Side-chain edits in a minibinder against an Acinetobacter Fis-family regulator

The site on this Fis-family transcriptional regulator from Acinetobacter posed a problem of mixed chemistry. Its helices and a short loop set nonpolar side chains among amides and positive charges, so a binder had to cover greasy patches without stranding the polar groups beside them. All structures and effects on binding described here were computed, not measured.

Target sequence, possibly one domain of the protein: MLREDDIEQAIKEGKTKNLIEHLEDIIAQKALVITNGNMTRAAELISLNRGTLAKRNKRFLQKRAAG

Starting 94-residue minibinder: MSSKARKKLRKIARISKKIAKQLKKAKEAGLSDDLQQYFVDRFKGNLQNVADFEAAADKMSEAAALKELDDLIYDLENLLDNLKEMTRRARAAQ

In silico complex, binder last:
Amino acid sequence: MLREDDIEQAIKEGKTKNLIEHLEDIIAQKALVITNGNMTRAAELISLNRGTLAKRNKRFLQKRAAG
Amino acid sequence: MSSKARKKLRKIARISKKIAKQLKKAKEAGLSDDLQQYFVDRFKGNLQNVADFEAAADKMSEAAALKELDDLIYDLENLLDNLKEMTRRARAAQ
């Protein structure tokens, strides 16, 4: 569970953008698991535009490949 | 099933063959085991979605069926494009 203390710490360390992107990626991947990769249903599940979900998924994959 | 729907199913079959071939290329390119498993799992999920569509198709209007088929095509094309990109990056890292 993400706590307010975790948010405060990220702000103090100048890592708010990283935290936001990490949470976005977790949510996108969970939605895609739940829907068996159905982008339209995953996007609807998390109230997101399908194109935005596809871009977040691509960002997630590129980060893993760079790892 | 309509002629339009059959054409879309043939396209799904073609994309699926390309994904299977691309998975072999990804392995040869040294894509990490974790990413290989990620793409395998996503491919299996998309194939299950196709199977679910085929089981339900006789209860769907033509418009709903064609829309669902377009979504399935989009999902598979997106997976193939992502897999090609990750393969390219893996090969460049060698």
């Amino acid at each position: 569970m993400l706590r307010e203390d975790d948010i405060e710490q990220a702000i103090k360390e100048g890592k708010t953008k990283n935290l936001i992107e990490h949470l976005e990626d977790i949510i996108a991947q969970k939605a895609l698991v739940i829907t068996n990769g159905n982008m339209t249903r995953a996007a609807e599940l998390i109230s997101l535009n399908r194109g935005t979900l596809a871009k977040r998924n691509k960002r997630f994959l590129q980060k893993r490949a760079a790892g | 099933m309509s002629s339009k729907a059959r054409k879309k199913l043939r396209k799904i079959a073609r994309i699926s063959k390309k994904i299977a071939k691309q998975l072999k290329k990804a392995k040869e390119a040294g894509l990490s085991d974790d990413l290989q498993q990620y793409f395998v799992d996503r491919f299996k999920g998309n194939l299950q979605n196709v199977a679910d569509f085929e089981a339900a198709a006789d209860k769907m209007s033509e418009a709903a069926a064609l829309k669902e088929l377009d979504d399935l095509i989009y999902d598979l094309e997106n997976l193939l494009d992502n897999l090609k990109e990750m393969t390219r990056r893996a090969r460049a890292a060698q």

The binder initially engaged the target through its second helix (including L35, Y38, R42 and N49) and its third (including D71, Y74, D75 and M86). Each round edited the current lead, the best design up to that point, and was judged against it.

In round 1, N78→I sharply decreased predicted affinity. On the binder's third helix, N78 had only grazed the target's M39, A54 and N57, and the variant could not be placed with confidence. Such light contact did not explain the loss, although a branched, nonpolar side chain may have fitted poorly there.

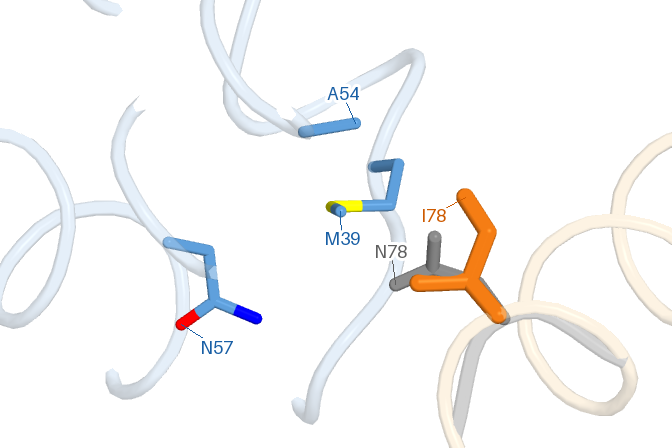
N78→I near target M39, A54 and N57, laid onto the earlier pose, with the old side chain gray, the new one orange and target residues blue. Here and below, any dashes link polar atoms that lie close in one sampled model; the description keeps to bonds found in a majority of the models.

Round 2, R42→L/N49→T, scored far below the current lead. R42 had hydrogen-bonded to the target's Q29 and rested against its L32, while N49 had bonded to the backbone of target N36. Both shorter replacements may have failed to reach these partners, but no reliable pose emerged to separate their effects.

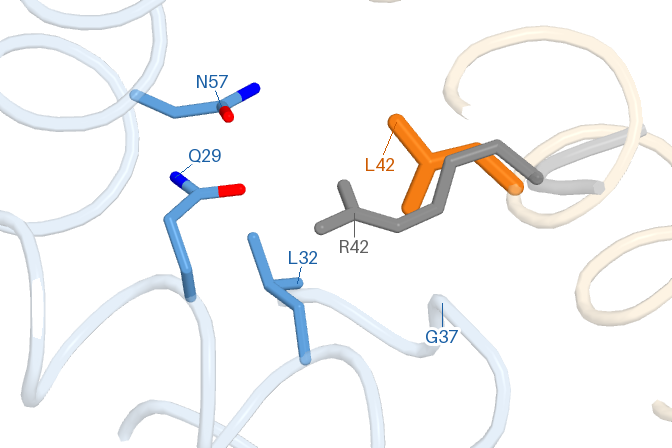
R42→L with target Q29, L32, G37 and N57.

L35→M/Y38→H/R42→H, in round 3, made the binder much less likely to bind, by the model. The edits disturbed three turns of the second helix, where L35 had lain against target R64 and A65, Y38 had covered target L61 and hydrogen-bonded to Q29 and N57, and R42 had also bonded to Q29. The binding mode became uncertain, and no single edit could be blamed.

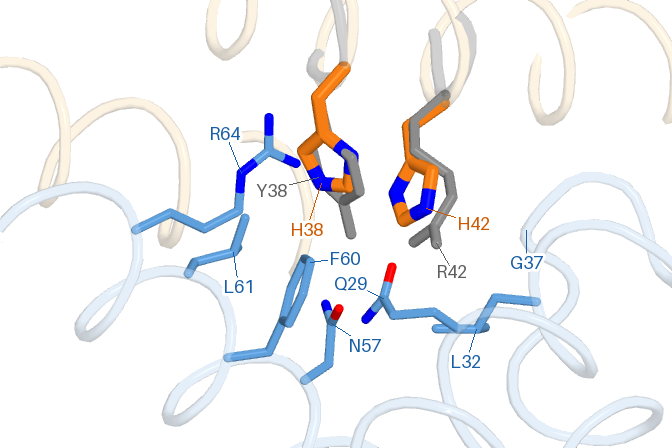
Y38→H and R42→H laid onto the earlier pose, near target Q29, L32, N57 and L61.

With R42→M/M86→F in round 4, predicted affinity increased, and the variant became the current lead. F86 kept the methionine's contacts with target L61 and Q62 and added A65, whereas M42 gave up target Q29 and L32 and merely brushed G37. Elsewhere, binder E85 gained a salt bridge to target K58, while Y38 lost its bond to target Q29. The ring's broader coverage was a plausible source of the gain, but neither edit was tested alone.

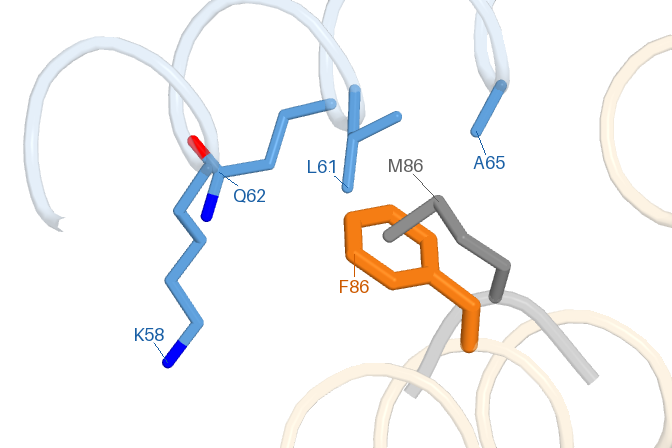
M86→F with target K58, L61, Q62 and A65.

Round 5 introduced Y38→L/Q48→S and scored far below the current lead. Y38 had hydrogen-bonded to target N57 and lain across L61 and R64, whereas Q48 had scarcely reached target N36. Leucine offered neither a ring nor a hydrogen-bonding group, making it the likelier cause, though no dependable pose was available to confirm this.

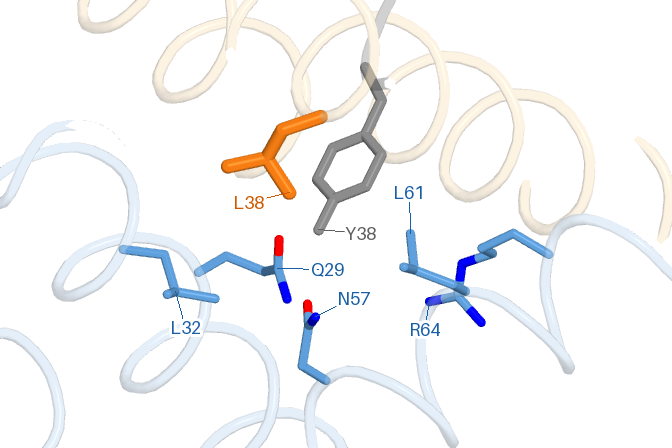
Y38→L with target Q29, L32, N57, L61 and R64.

Predicted affinity decreased with D71→W in round 6. The tryptophan still leaned on target T40 but could not reproduce the aspartate's salt bridge to target R50. Charge pairing appeared to matter more than bulk at this point on the third helix.

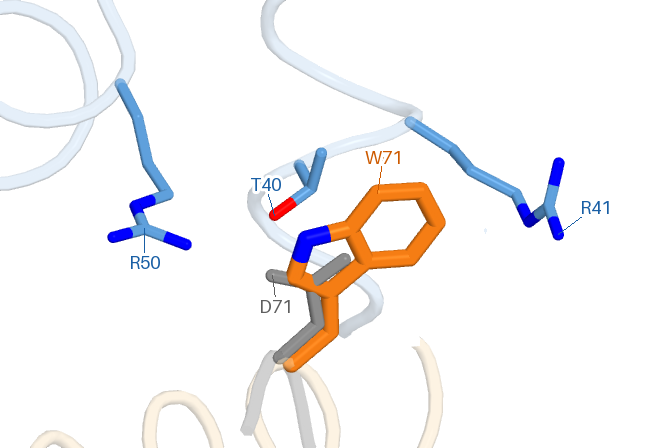
D71→W with target T40, R41 and R50.

F39→Y, in round 7, scored below the current lead. Both rings made only glancing contact with target L61, so the contacts offered no explanation for the cost of the added hydroxyl.

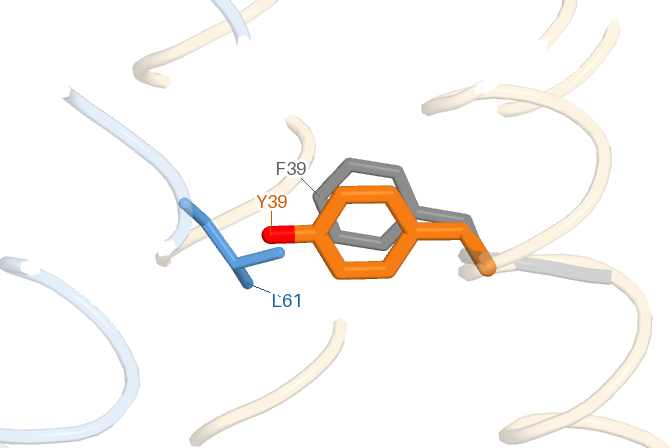
F39→Y beside target L61.

By the model, N49→Y in round 8 left the binder far less likely to bind. The tyrosine exchanged the backbone hydrogen bond to target N36 for one to T35 and settled against target N38 and R41. Meanwhile binder Y74, D75 and N78 each lost an interaction with target M39. A large ring at the loop may have pried the third helix from its seat.

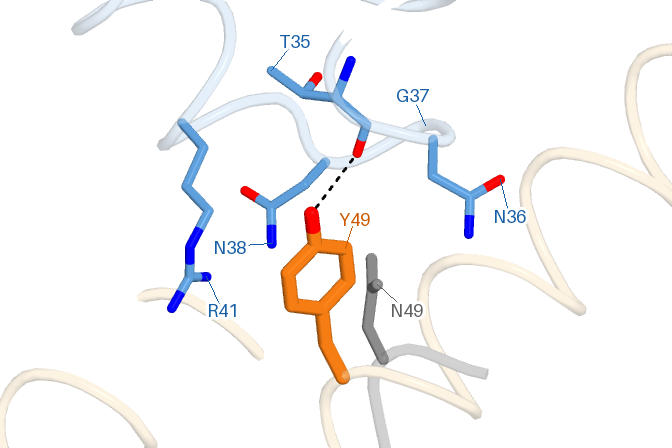
N49→Y with target T35, N36, G37, N38 and R41.

Round 9, N49→W/R89→H, also brought a large decrease in predicted affinity. W49 rested on target N38 without the bond to the N36 backbone, and H89 lost the arginine's faint contact with target Q62. New hydrogen bonds from binder D75 to target T40 evidently did not compensate. The result fitted a dislike of bulk at binder position 49, though that edit was not isolated.

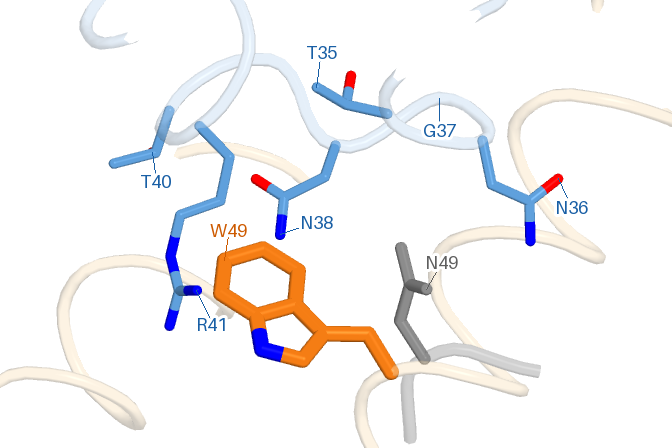
N49→W with target T35, N36, G37, N38, T40 and R41.

In round 10, N49→M/E85→Q/F86→Y scored far below the current lead. The edits removed the amide that had bonded to target N36, neutralized the partner of target K58, and added a hydroxyl to the ring covering target L61, Q62 and A65. Any of these could have hurt, and the model found no convincing arrangement of the complex.

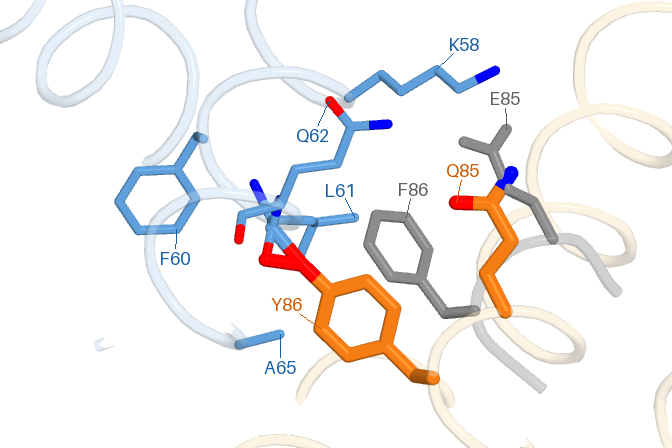
F86→Y and E85→Q with target K58, F60, L61, Q62 and A65.

R89→F left predicted affinity essentially unchanged in round 11, and the current lead was retained. The arginine had only skimmed target Q62, and the phenylalanine made no lasting contact, suggesting that this end of the third helix contributed little.

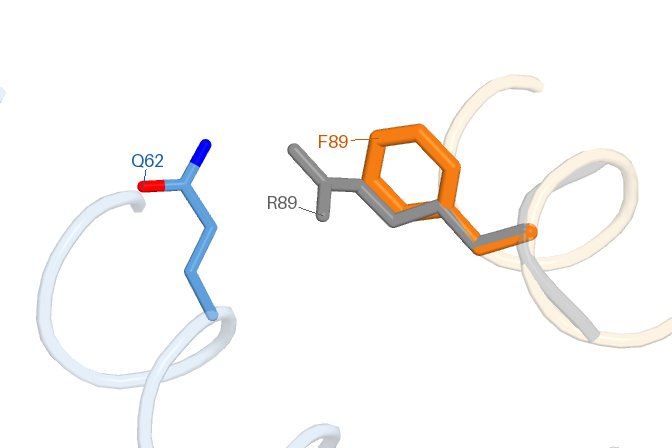
R89→F near target Q62.

Round 12 tested L35→E, and predicted affinity decreased steeply. The leucine had sat against target A65, and the variant had no trustworthy pose. Although target R64 lay nearby as a possible salt-bridge partner, the position seemed to call for a nonpolar side chain.

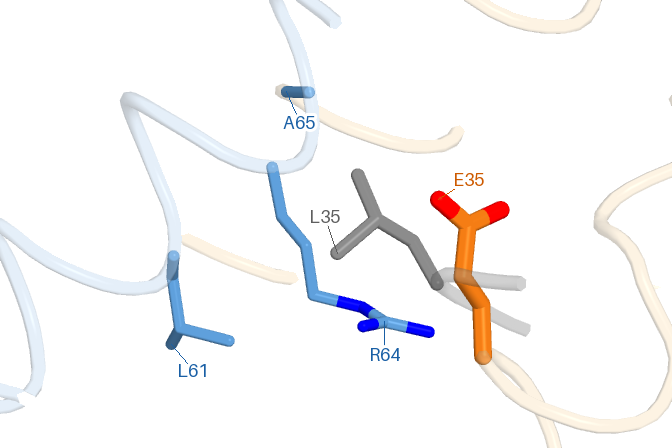
L35→E with target L61, R64 and A65.

Y38→W, in round 13, scored above the current lead and replaced it. The tyrosine had bonded to target N57 and contacted L61 and R64, whereas the tryptophan hydrogen-bonded to target Q29 and spread across Q29, N57 and L61. Binder D34 and L35 also came to rest against target R64. The indole probably suited this mixed patch by combining a broad nonpolar face with a hydrogen-bond donor.

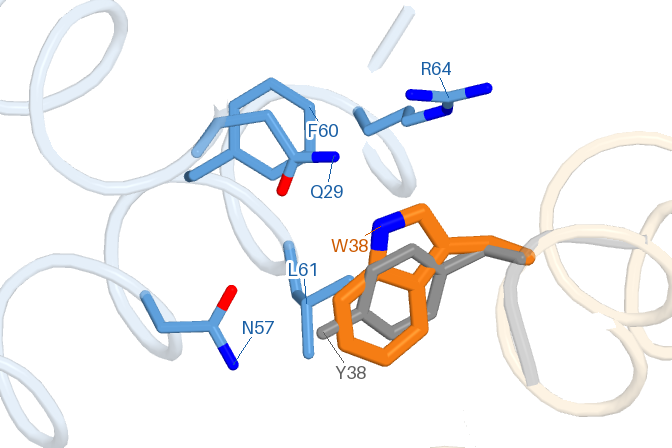
Y38→W with target Q29, N57, F60, L61 and R64.

The round 14 variant, L35→F/Y74→F/E85→P, was much less likely to bind, by the model. F35 touched target L61 instead of R64 and A65, while F74 preserved the tyrosine's contacts with target M39 and R50. P85 lost the salt bridge to target K58, which binder D81 took over, and F86 slipped off target L61 and Q62. Proline may have distorted the third helix, but the shift at binder position 35 could also have contributed.

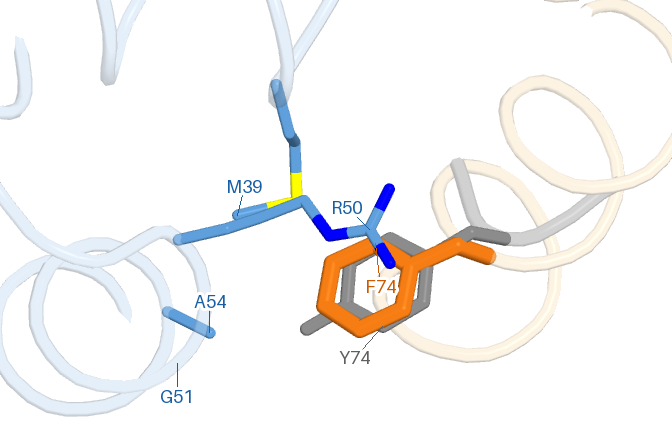
Y74→F with target M39, R50, G51 and A54.

In round 15, L35→V decreased predicted affinity. Valine still reached target R64 and A65, but binder N82 lost contact with target L61 and E85 no longer nestled against target K58, while R89 gained contact with target Q62. The shorter side chain, also a poorer helix former, may have subtly changed how the binder sat.

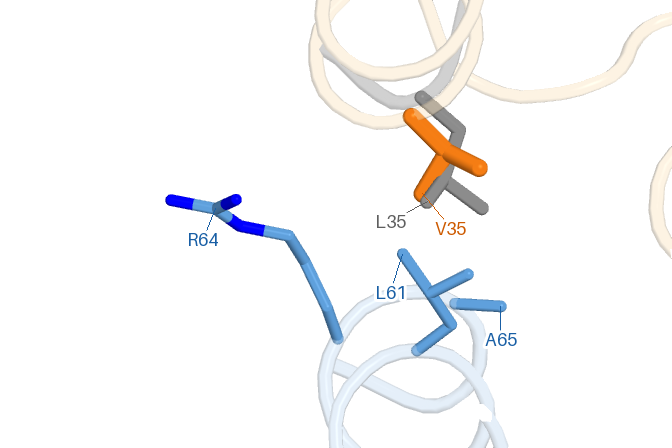
L35→V with target L61, R64 and A65.

Round 16, M42→R/N78→Q/R89→N, scored above the current lead and was carried forward. The restored R42 lay against target L32 as well as G37, which the methionine had already reached. Q78 kept the contact with target M39, and N89 had no stable partner. Binder N49 added a hydrogen bond to the backbone of target T35, while N82 lost contact with target L61. Fuller engagement around the loop may have helped, though credit could not be assigned to one edit.

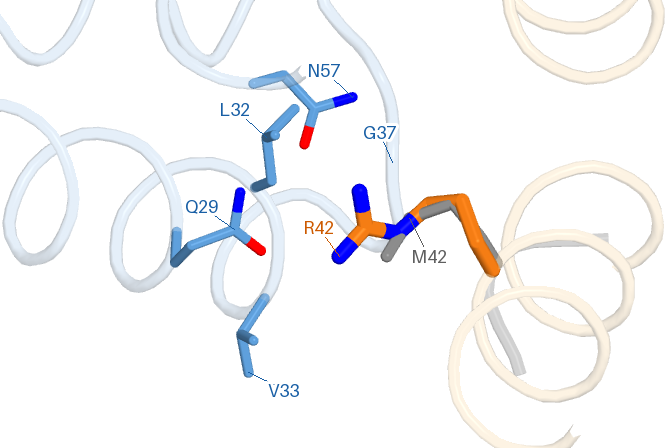
M42→R with target Q29, L32, V33, G37 and N57.

With D75→L in round 17, predicted affinity decreased greatly. D75 had fitted against target N38 and M39 and hydrogen-bonded to the M39 backbone, and the variant yielded no credible pose. Leucine, similar in shape but nonpolar, would probably have left that backbone group without a partner.

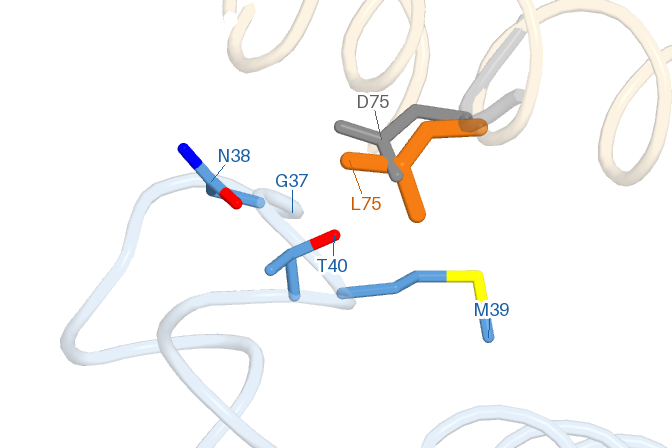
D75→L laid onto the earlier pose, with target G37, N38, M39 and T40.

The best design was that of round 16, which scored far above the start and had a confidently predicted interface. Its net edits were Y38→W/N78→Q/M86→F/R89→N.

Its sequence: MSSKARKKLRKIARISKKIAKQLKKAKEAGLSDDLQQWFVDRFKGNLQNVADFEAAADKMSEAAALKELDDLIYDLEQLLDNLKEFTRNARAAQ

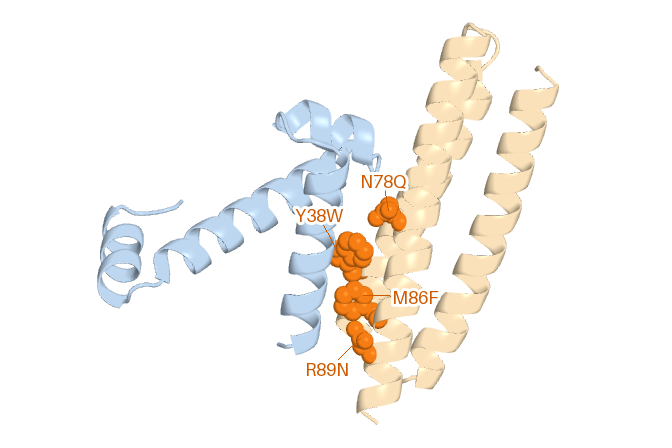
The whole final complex, with the target pale blue, the binder pale orange and side chains differing from the start as orange spheres.

Overall, the predictions favored nonpolar coverage of the target's L61 and A65, supplied by binder L35, W38, F39 and F86, with W38 also hydrogen-bonding to target Q29. Around the target's loop they favored compact polar side chains that could bond to backbone, namely binder N49 and D75, joined by N46 in the best design. Binder acids D34, D71 and E85 paired with target R64, R50 and K58, respectively, and binder Y74 and Q78 covered target M39. The support for F86 and Q78 came only from combined edits. Binder position 42 accommodated a long arginine or methionine, and position 89 appeared to matter little.

The predictions disfavored a charged or shortened side chain at binder position 35, a hydroxyl at 39, a bulky ring at 49, and the nonpolar replacements tried at 71, 75 and 78. Added bulk was best placed over the target's exposed leucine, with polar partners kept for its backbone and charges.